Mutating a minibinder against a Roseivirga pacifica response regulator

The target was a response regulator receiver domain-containing protein from Roseivirga pacifica.

Target sequence: MNLKVYLPAFTIQLISPRVLNKMDKRILIVEDEGAIAENLCEQLALFGYSSCATAKSYQVAINQIHDFNPDLIILDIDLEGQLTGIDVARYINKNHARPFIYHSGNLEPEIYESALQTAPFAYLTKPALFTQLHQTIEKALS

Starting binder sequence: VKLRKLSRREAREIRREVRRIARAHNLEPGRVLVRTEQGVLIPARDPDTGELWVFAIEFKEAQ

This is the structural model for those sequences.
């Protein structure tokens, strides 16, 4: 059980290592803002997910699904170009079934419902708490 | 990237509590901070095993 400390302006949680199940897992971040994608990879590396790739568009995501062969895909909906993260999810379901998680700031109800129809492992709205994202990733990879 | 800024007072409180908890758990907190949209991650090493632990600091919203 990890320690949790509550203070007026912040909460501190001490998280134990989980090395054995993480080192071989590959995570693809599909996100059009490079700084956000790199930051997510840095966060994941702290928890032992050292194999992380990024894609800013549908076509690059499809290429990485083949070349990087991720175990888990994290999808923003709004991407560069005309195709979205939902289009990537449809490709995954049709061609390379893998768990995927949406991580999006898009709050449009019709888009949310379309995303859910692709059967994601989870849908997380930006900004997601790091502990929520971490726990969701662990569940998806287990 | 929407990272919350830390005041100097908040930074000092965070460092104080991290050091207190790290000492109680025989951990050496690092100087490197990874910022997140909701807080900060601070790695800490167990000097006996070399294993890496993480302090996850999550900022509270007003109220």

Every structure and every effect on binding described here was predicted by computer, and none was measured.

1. The first round made two mutations in the binder's third strand, p.Ala56Gln and p.Phe59Thr. Ala56 had formed a backbone hydrogen bond with target Gln13, while Phe59 had only grazed target Ala9 and Phe10. The pair was predicted to be deleterious, so the starting design remained the baseline, the best design so far. The variant could not be placed reliably on the target. Glutamine may have crowded the paired strands, or losing the ring may have loosened the binder's fold.

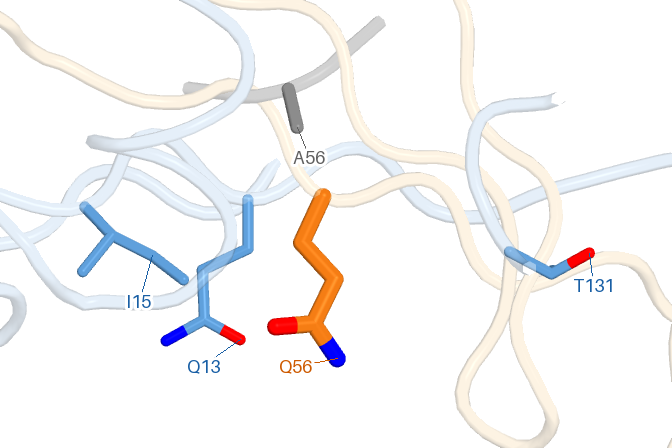
Close-up of p.Ala56Gln, with the old side chain in gray, the new one in orange, and target Gln13, Ile15 and Thr131 in blue. In every panel, a dashed line is a polar contact in that particular model; the description keeps to bonds found in a majority of the models.

2. Next came p.Glu17Gln in the helix, together with p.Ala56Val. Glu17 had rested against target Leu7 and Ile12, and Ala56 had paired with target Gln13. The combination was predicted to be neutral and was not kept. Both positions retained their contacts, Val56 reached target Phe47, and binder Gln38 gained a hydrogen bond to the backbone of target Pro127. The charge at position 17 seemed to matter little beside these nonpolar neighbors.

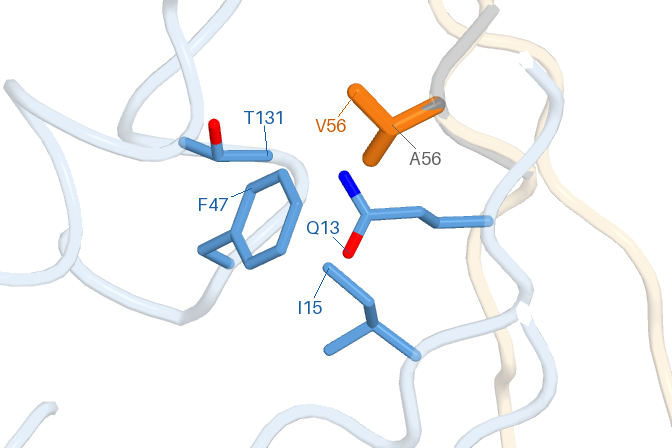
The p.Ala56Val mutation beside target Gln13, Ile15, Phe47 and Thr131.

3. This round tested p.Gln38Asp alone, in a binder loop where glutamine had lain against target Pro127 and Leu129. The result was a predicted loss, and the baseline stood. No dependable binding arrangement emerged. Aspartate is shorter and charged, so it probably suited that nonpolar patch less well than a longer, neutral side chain.

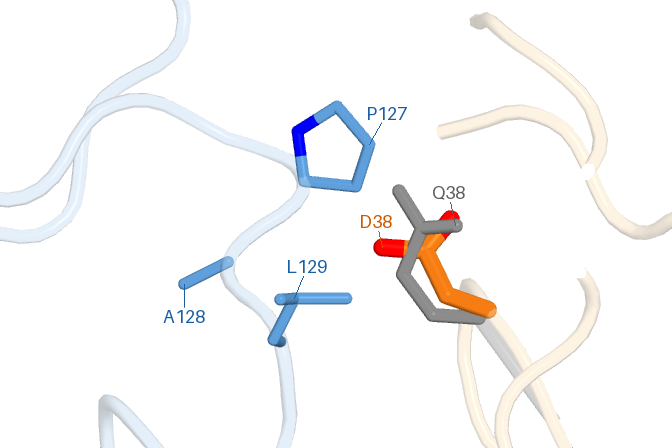
The p.Gln38Asp variant laid onto the earlier design's pose, with target Pro127, Ala128 and Leu129.

4. Here p.Thr36Asn in the first strand accompanied p.Trp53Tyr in the third. Thr36 had touched target Gln43, and Trp53 had covered the target from Leu14 to Pro17. Together they gave a predicted gain and entered the baseline. Asn36 hydrogen-bonded to target Asn39 and met Phe130, while Tyr53 contacted target Met1, Leu14 and Ser16. Binder Glu58 also settled against target Thr131. Either the new amide pairing or the smaller ring could have been responsible.

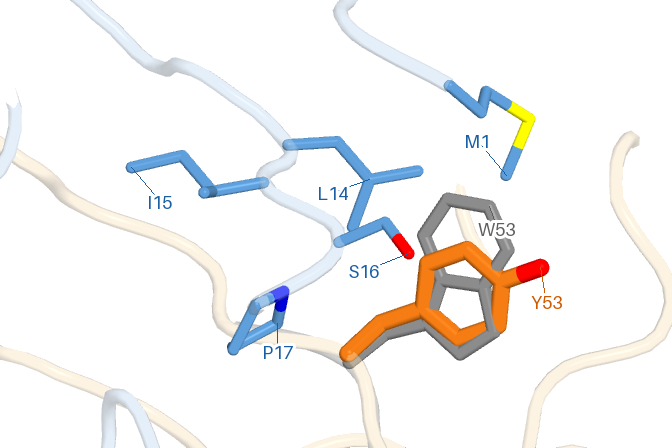
The p.Trp53Tyr mutation with target Met1, Leu14, Ile15, Ser16 and Pro17.

5. The next pair was p.Glu17Tyr and p.Ala56Val. Glu17 had still contacted target Leu7 and Ile12, and Ala56 the backbone of target Gln13. Predicted binding was essentially unchanged, and neither mutation was retained. Tyr17 additionally reached target Val5, and Val56 met target Ile15, Phe47 and Phe130, but binder Phe55 lost touch with target Ile12. The extra packing apparently offered no net advantage.

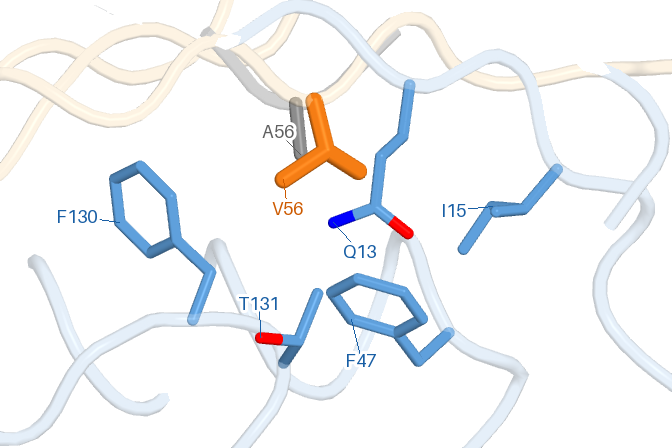
The p.Ala56Val mutation among target Gln13, Ile15, Phe47, Phe130 and Thr131.

6. With p.Val34Ala, the change fell on a first-strand residue that had nestled against Glu42, Gln43 and Leu46 of a target helix. It was predicted to be deleterious, and valine stayed. Alanine only brushed target Asn39 and Gln43, and binder Glu58 lost a hydrogen bond to the backbone of target Phe130. Removing valine's branches likely left this spot underfilled.

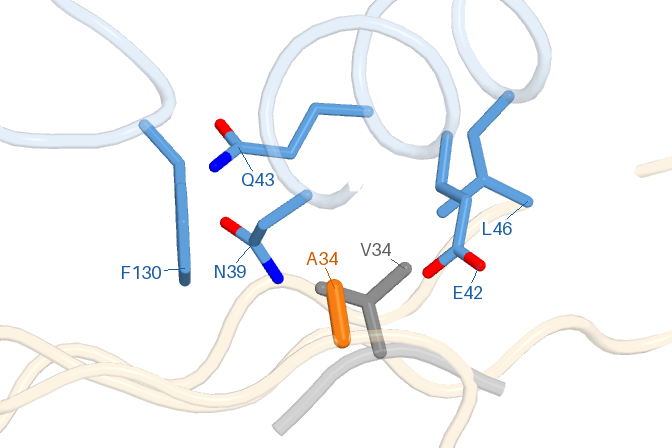
The p.Val34Ala mutation facing target Asn39, Glu42, Gln43, Leu46 and Phe130.

7. This round combined p.Asn36Val with p.Glu51Thr. Asn36 had hydrogen-bonded to target Asn39 and leaned on Phe130, whereas Glu51, in the third strand, had scarcely reached target Ser16. A large predicted loss followed, and both were dropped. The modelled complex was too uncertain to read. Valine cannot make side-chain hydrogen bonds, which offered one explanation, although an effect of Thr51 could not be excluded.

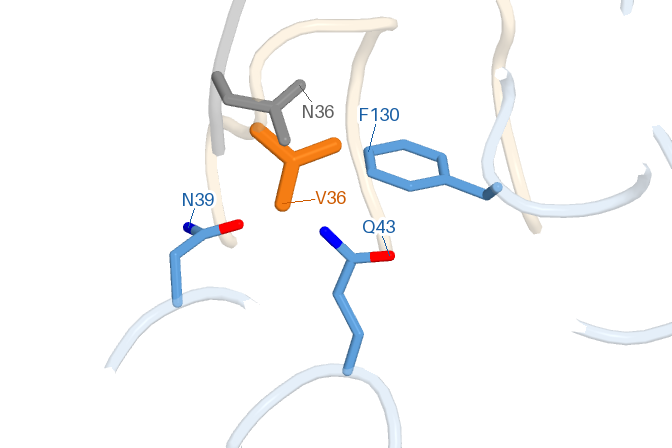
The p.Asn36Val variant superimposed on the earlier design's pose, with target Asn39, Gln43 and Phe130.

8. Then p.Ile21Phe in the helix was paired with p.Asn36Trp. Ile21 had touched target Leu3, and Asn36 had engaged target Asn39 and Phe130. The baseline stayed in place, because the pair was predicted to be deleterious. Phe21 added target Val5, while Trp36 kept target Phe130 but lacked the bond to Asn39. Binder Arg35 gained a backbone hydrogen bond to target Asn39, and binder Lys60 lost its bond to target Leu7. Either bulky ring may have shifted the fit.

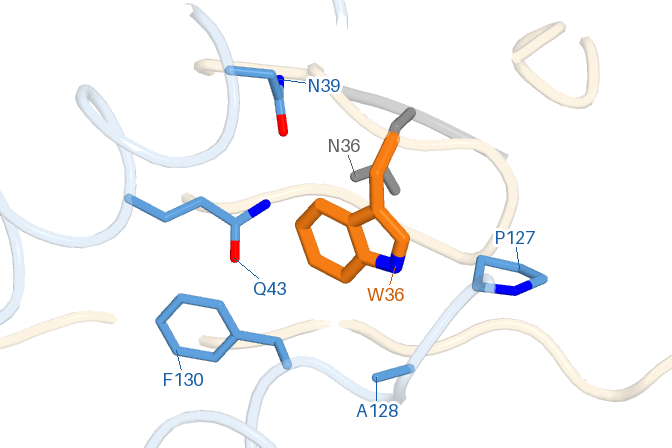
The p.Asn36Trp mutation near target Asn39, Gln43, Pro127, Ala128 and Phe130.

9. The single mutation p.Leu33Lys replaced a first-strand leucine that had sat against target Leu46. It brought a large predicted gain and was carried forward. Lysine preserved that contact, and the backbone of binder Arg35 gained a hydrogen bond to target Asn39. Lysine's hydrocarbon stem could stand in for leucine, while its positive tip may have suited the nearby target Glu42. No salt bridge was seen, however, so the contacts did not fully explain the size of the effect.

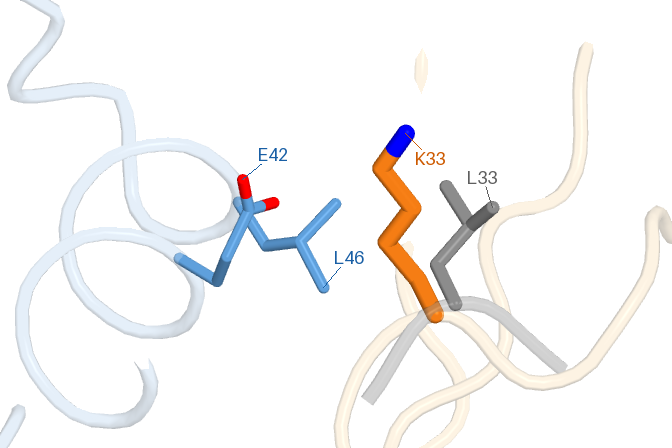
The p.Leu33Lys mutation alongside target Glu42 and Leu46.

10. In the third strand, p.Leu52Thr altered a residue that had only skimmed target Pro17 and Leu20. It was predicted to be neutral, and leucine remained. Threonine made the same glancing contacts, suggesting that neither side chain contributed much at this edge of the interface.

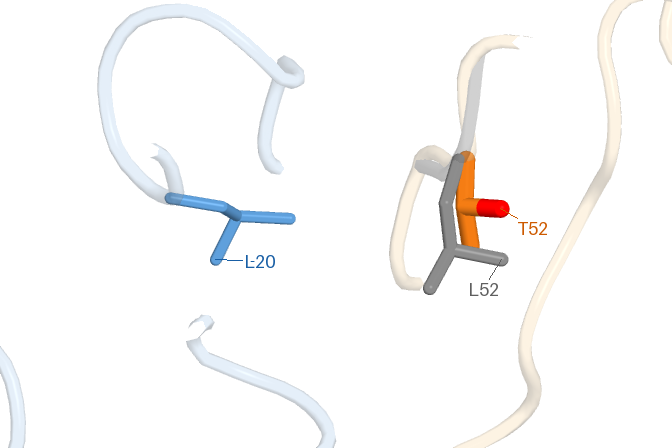
The p.Leu52Thr mutation with target Leu20.

11. Further along that strand came p.Val54Met. Val54 had paired its backbone with target Ile15 and rested its side chain on target Leu46. The outcome was a predicted loss, so valine was kept. Methionine preserved those interactions and added packing against target Ile15 and Phe47, while binder Gln38 and Gln63 gained hydrogen bonds. These contacts did not explain the loss. Possibly the compact, beta-branched valine supported the strand better than flexible methionine.

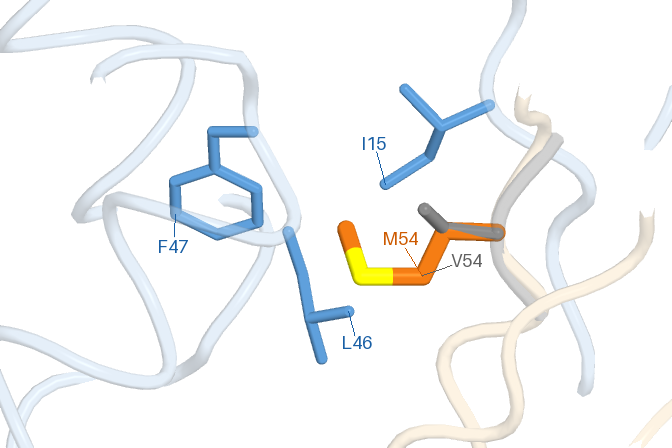
The p.Val54Met mutation beside target Ile15, Leu46 and Phe47.

12. This round joined p.Val34Tyr to p.Phe55Val. Val34 had contacted target Glu42, Gln43 and Phe130, and Phe55, in the third strand, had lain on target Leu14. The pair was predicted to be strongly deleterious and was discarded. Tyr34 exchanged target Glu42 for Asn39, and Val55 hardly reached the target strand. Binder Ile21 picked up contacts, but Arg35 lost its bond to target Asn39. Crowding at position 34, a gap at position 55, or both could have been the cause.

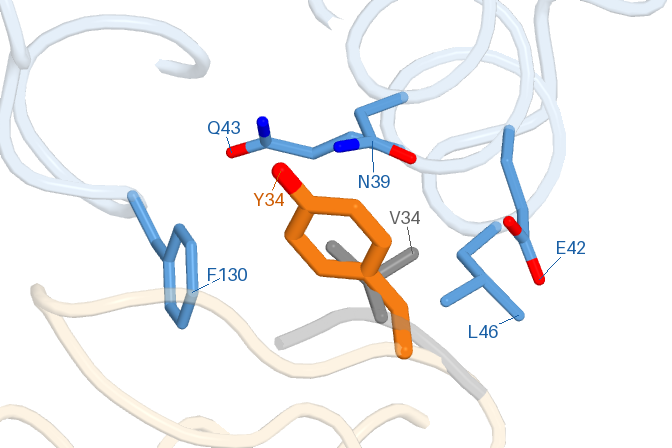
The p.Val34Tyr mutation among target Asn39, Glu42, Gln43, Leu46 and Phe130.

13. At the binder's amino terminus, p.Val1Met replaced a residue that had touched target Ala35 and Ile36. It was predicted to be beneficial and joined the baseline. The methionine lay against target Ile36 and Asn39. Its longer, flexible side chain probably followed the surface of that helix more easily.

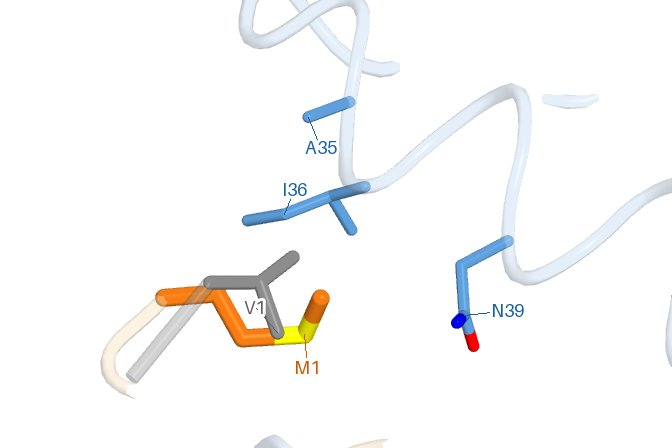
The p.Val1Met mutation next to target Ala35, Ile36 and Asn39.

14. On this baseline, p.Val34Ala was tried again. The valine had been in contact with target Glu42, Gln43, Leu46 and Phe130. This time the predicted loss was large, and the mutation was rejected. Alanine made only faint contact with target Asn39, Gln43 and Phe130. Although binder Phe55 regained target Ile12, Glu58 again lost its bond to the backbone of target Phe130. The repetition supported the idea that valine filled a space important for seating the binder.

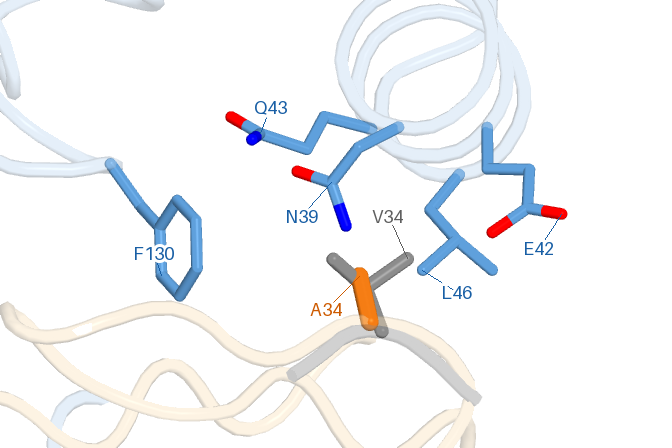
The p.Val34Ala mutation with target Asn39, Glu42, Gln43, Leu46 and Phe130.

15. Next, p.Ile57Ser changed a third-strand residue that had packed against target Phe10 and Ile12. It was predicted to be strongly deleterious, leaving the baseline as it was. No trustworthy placement of the binder was found. Small, polar serine presumably left those hydrophobic side chains uncovered, and it may also have weakened the strand.

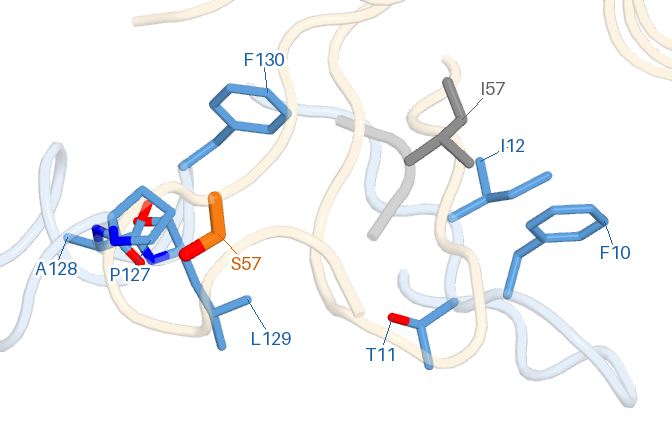
The p.Ile57Ser variant overlaid on the earlier design's pose, with target Phe10 to Ile12 and Pro127 to Phe130.

16. The mutation p.Asn36Glu revisited an asparagine that, in this baseline, had rested on target Phe130. A large predicted loss resulted, and asparagine stayed. Glutamate kept that contact and hydrogen-bonded to target Asn39, and binder Glu10 and Gln38 gained contacts, but binder Arg35 lost its backbone bond to Asn39. Placing a longer, charged side chain in the interface may have cost more than the new interactions repaid.

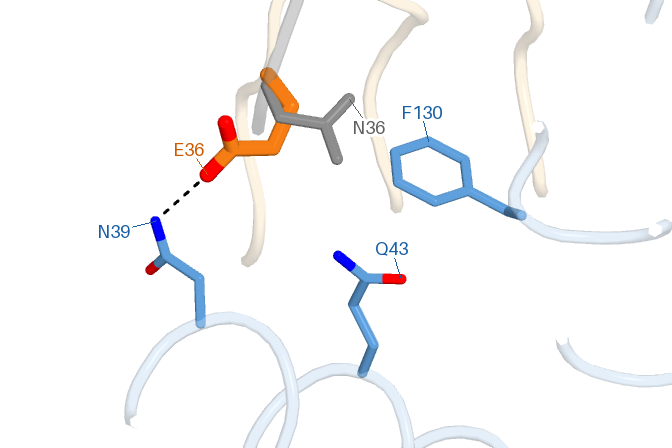
The p.Asn36Glu mutation near target Asn39, Gln43 and Phe130.

17. This round paired p.Leu3Ile with p.Leu52Arg. Leu3, in the binder's opening loop, had made no consistent target contact, and Leu52 had just grazed target Pro17. The pair was predicted to be beneficial, and both were kept. Ile3 likewise found no steady partner, while Arg52 lightly brushed target Ser16, Pro17, Ala45 and Gly48. Such faint contacts did not explain the result, and neither mutation could be credited alone.

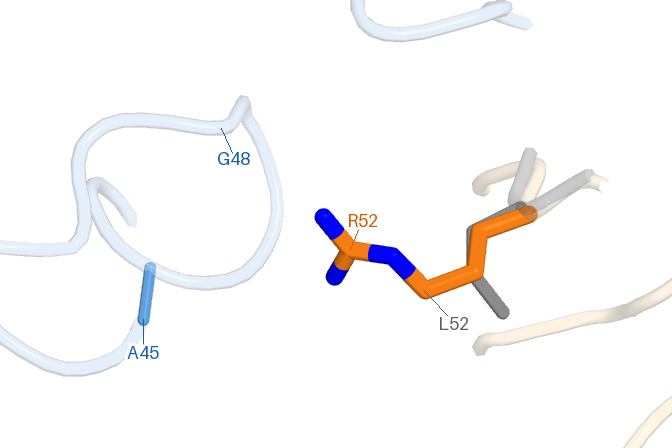
The p.Leu52Arg mutation beside target Ala45 and Gly48.

The best design overall carried p.Val1Met, p.Leu3Ile, p.Leu33Lys, p.Thr36Asn, p.Leu52Arg and p.Trp53Tyr. It showed a large predicted gain over the start, with a confidently modelled interface.

Final binder sequence: MKIRKLSRREAREIRREVRRIARAHNLEPGRVKVRNEQGVLIPARDPDTGERYVFAIEFKEAQ

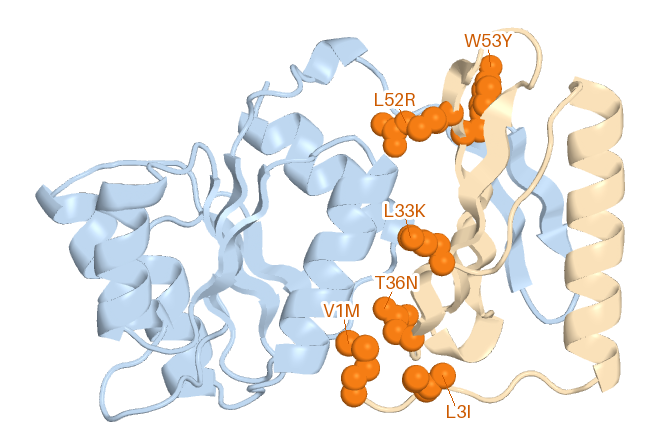
The whole final complex, with the target in pale blue, the binder in pale orange, and side chains that differ from the start as orange spheres.

Taken together, the predictions favored a binder whose third strand paired with the target, with Val54, Ala56 and Glu58 bonding to the backbones of target Ile15, Gln13 and Thr11. Along that strand they favored compact valine at position 54 and hydrophobic isoleucine at 57, over target Phe10 and Ile12. Alanine or valine appeared acceptable at 56. Aromatic residues at 53 and 55 covered target Leu14, though neither position was tested alone.

Against the target's helices and neighboring loop, the predictions favored methionine at binder position 1, lysine at 33, valine at 34, and neutral amides at 36 and 38, with the untested Leu41 adding hydrophobic packing. They disfavored acidic residues at 36 or 38, shrinking Val34 or Ile57, and lengthening Val54. Added contacts alone were a poor guide to predicted binding, which seemed to depend more on matching each side chain's size and charge to its site.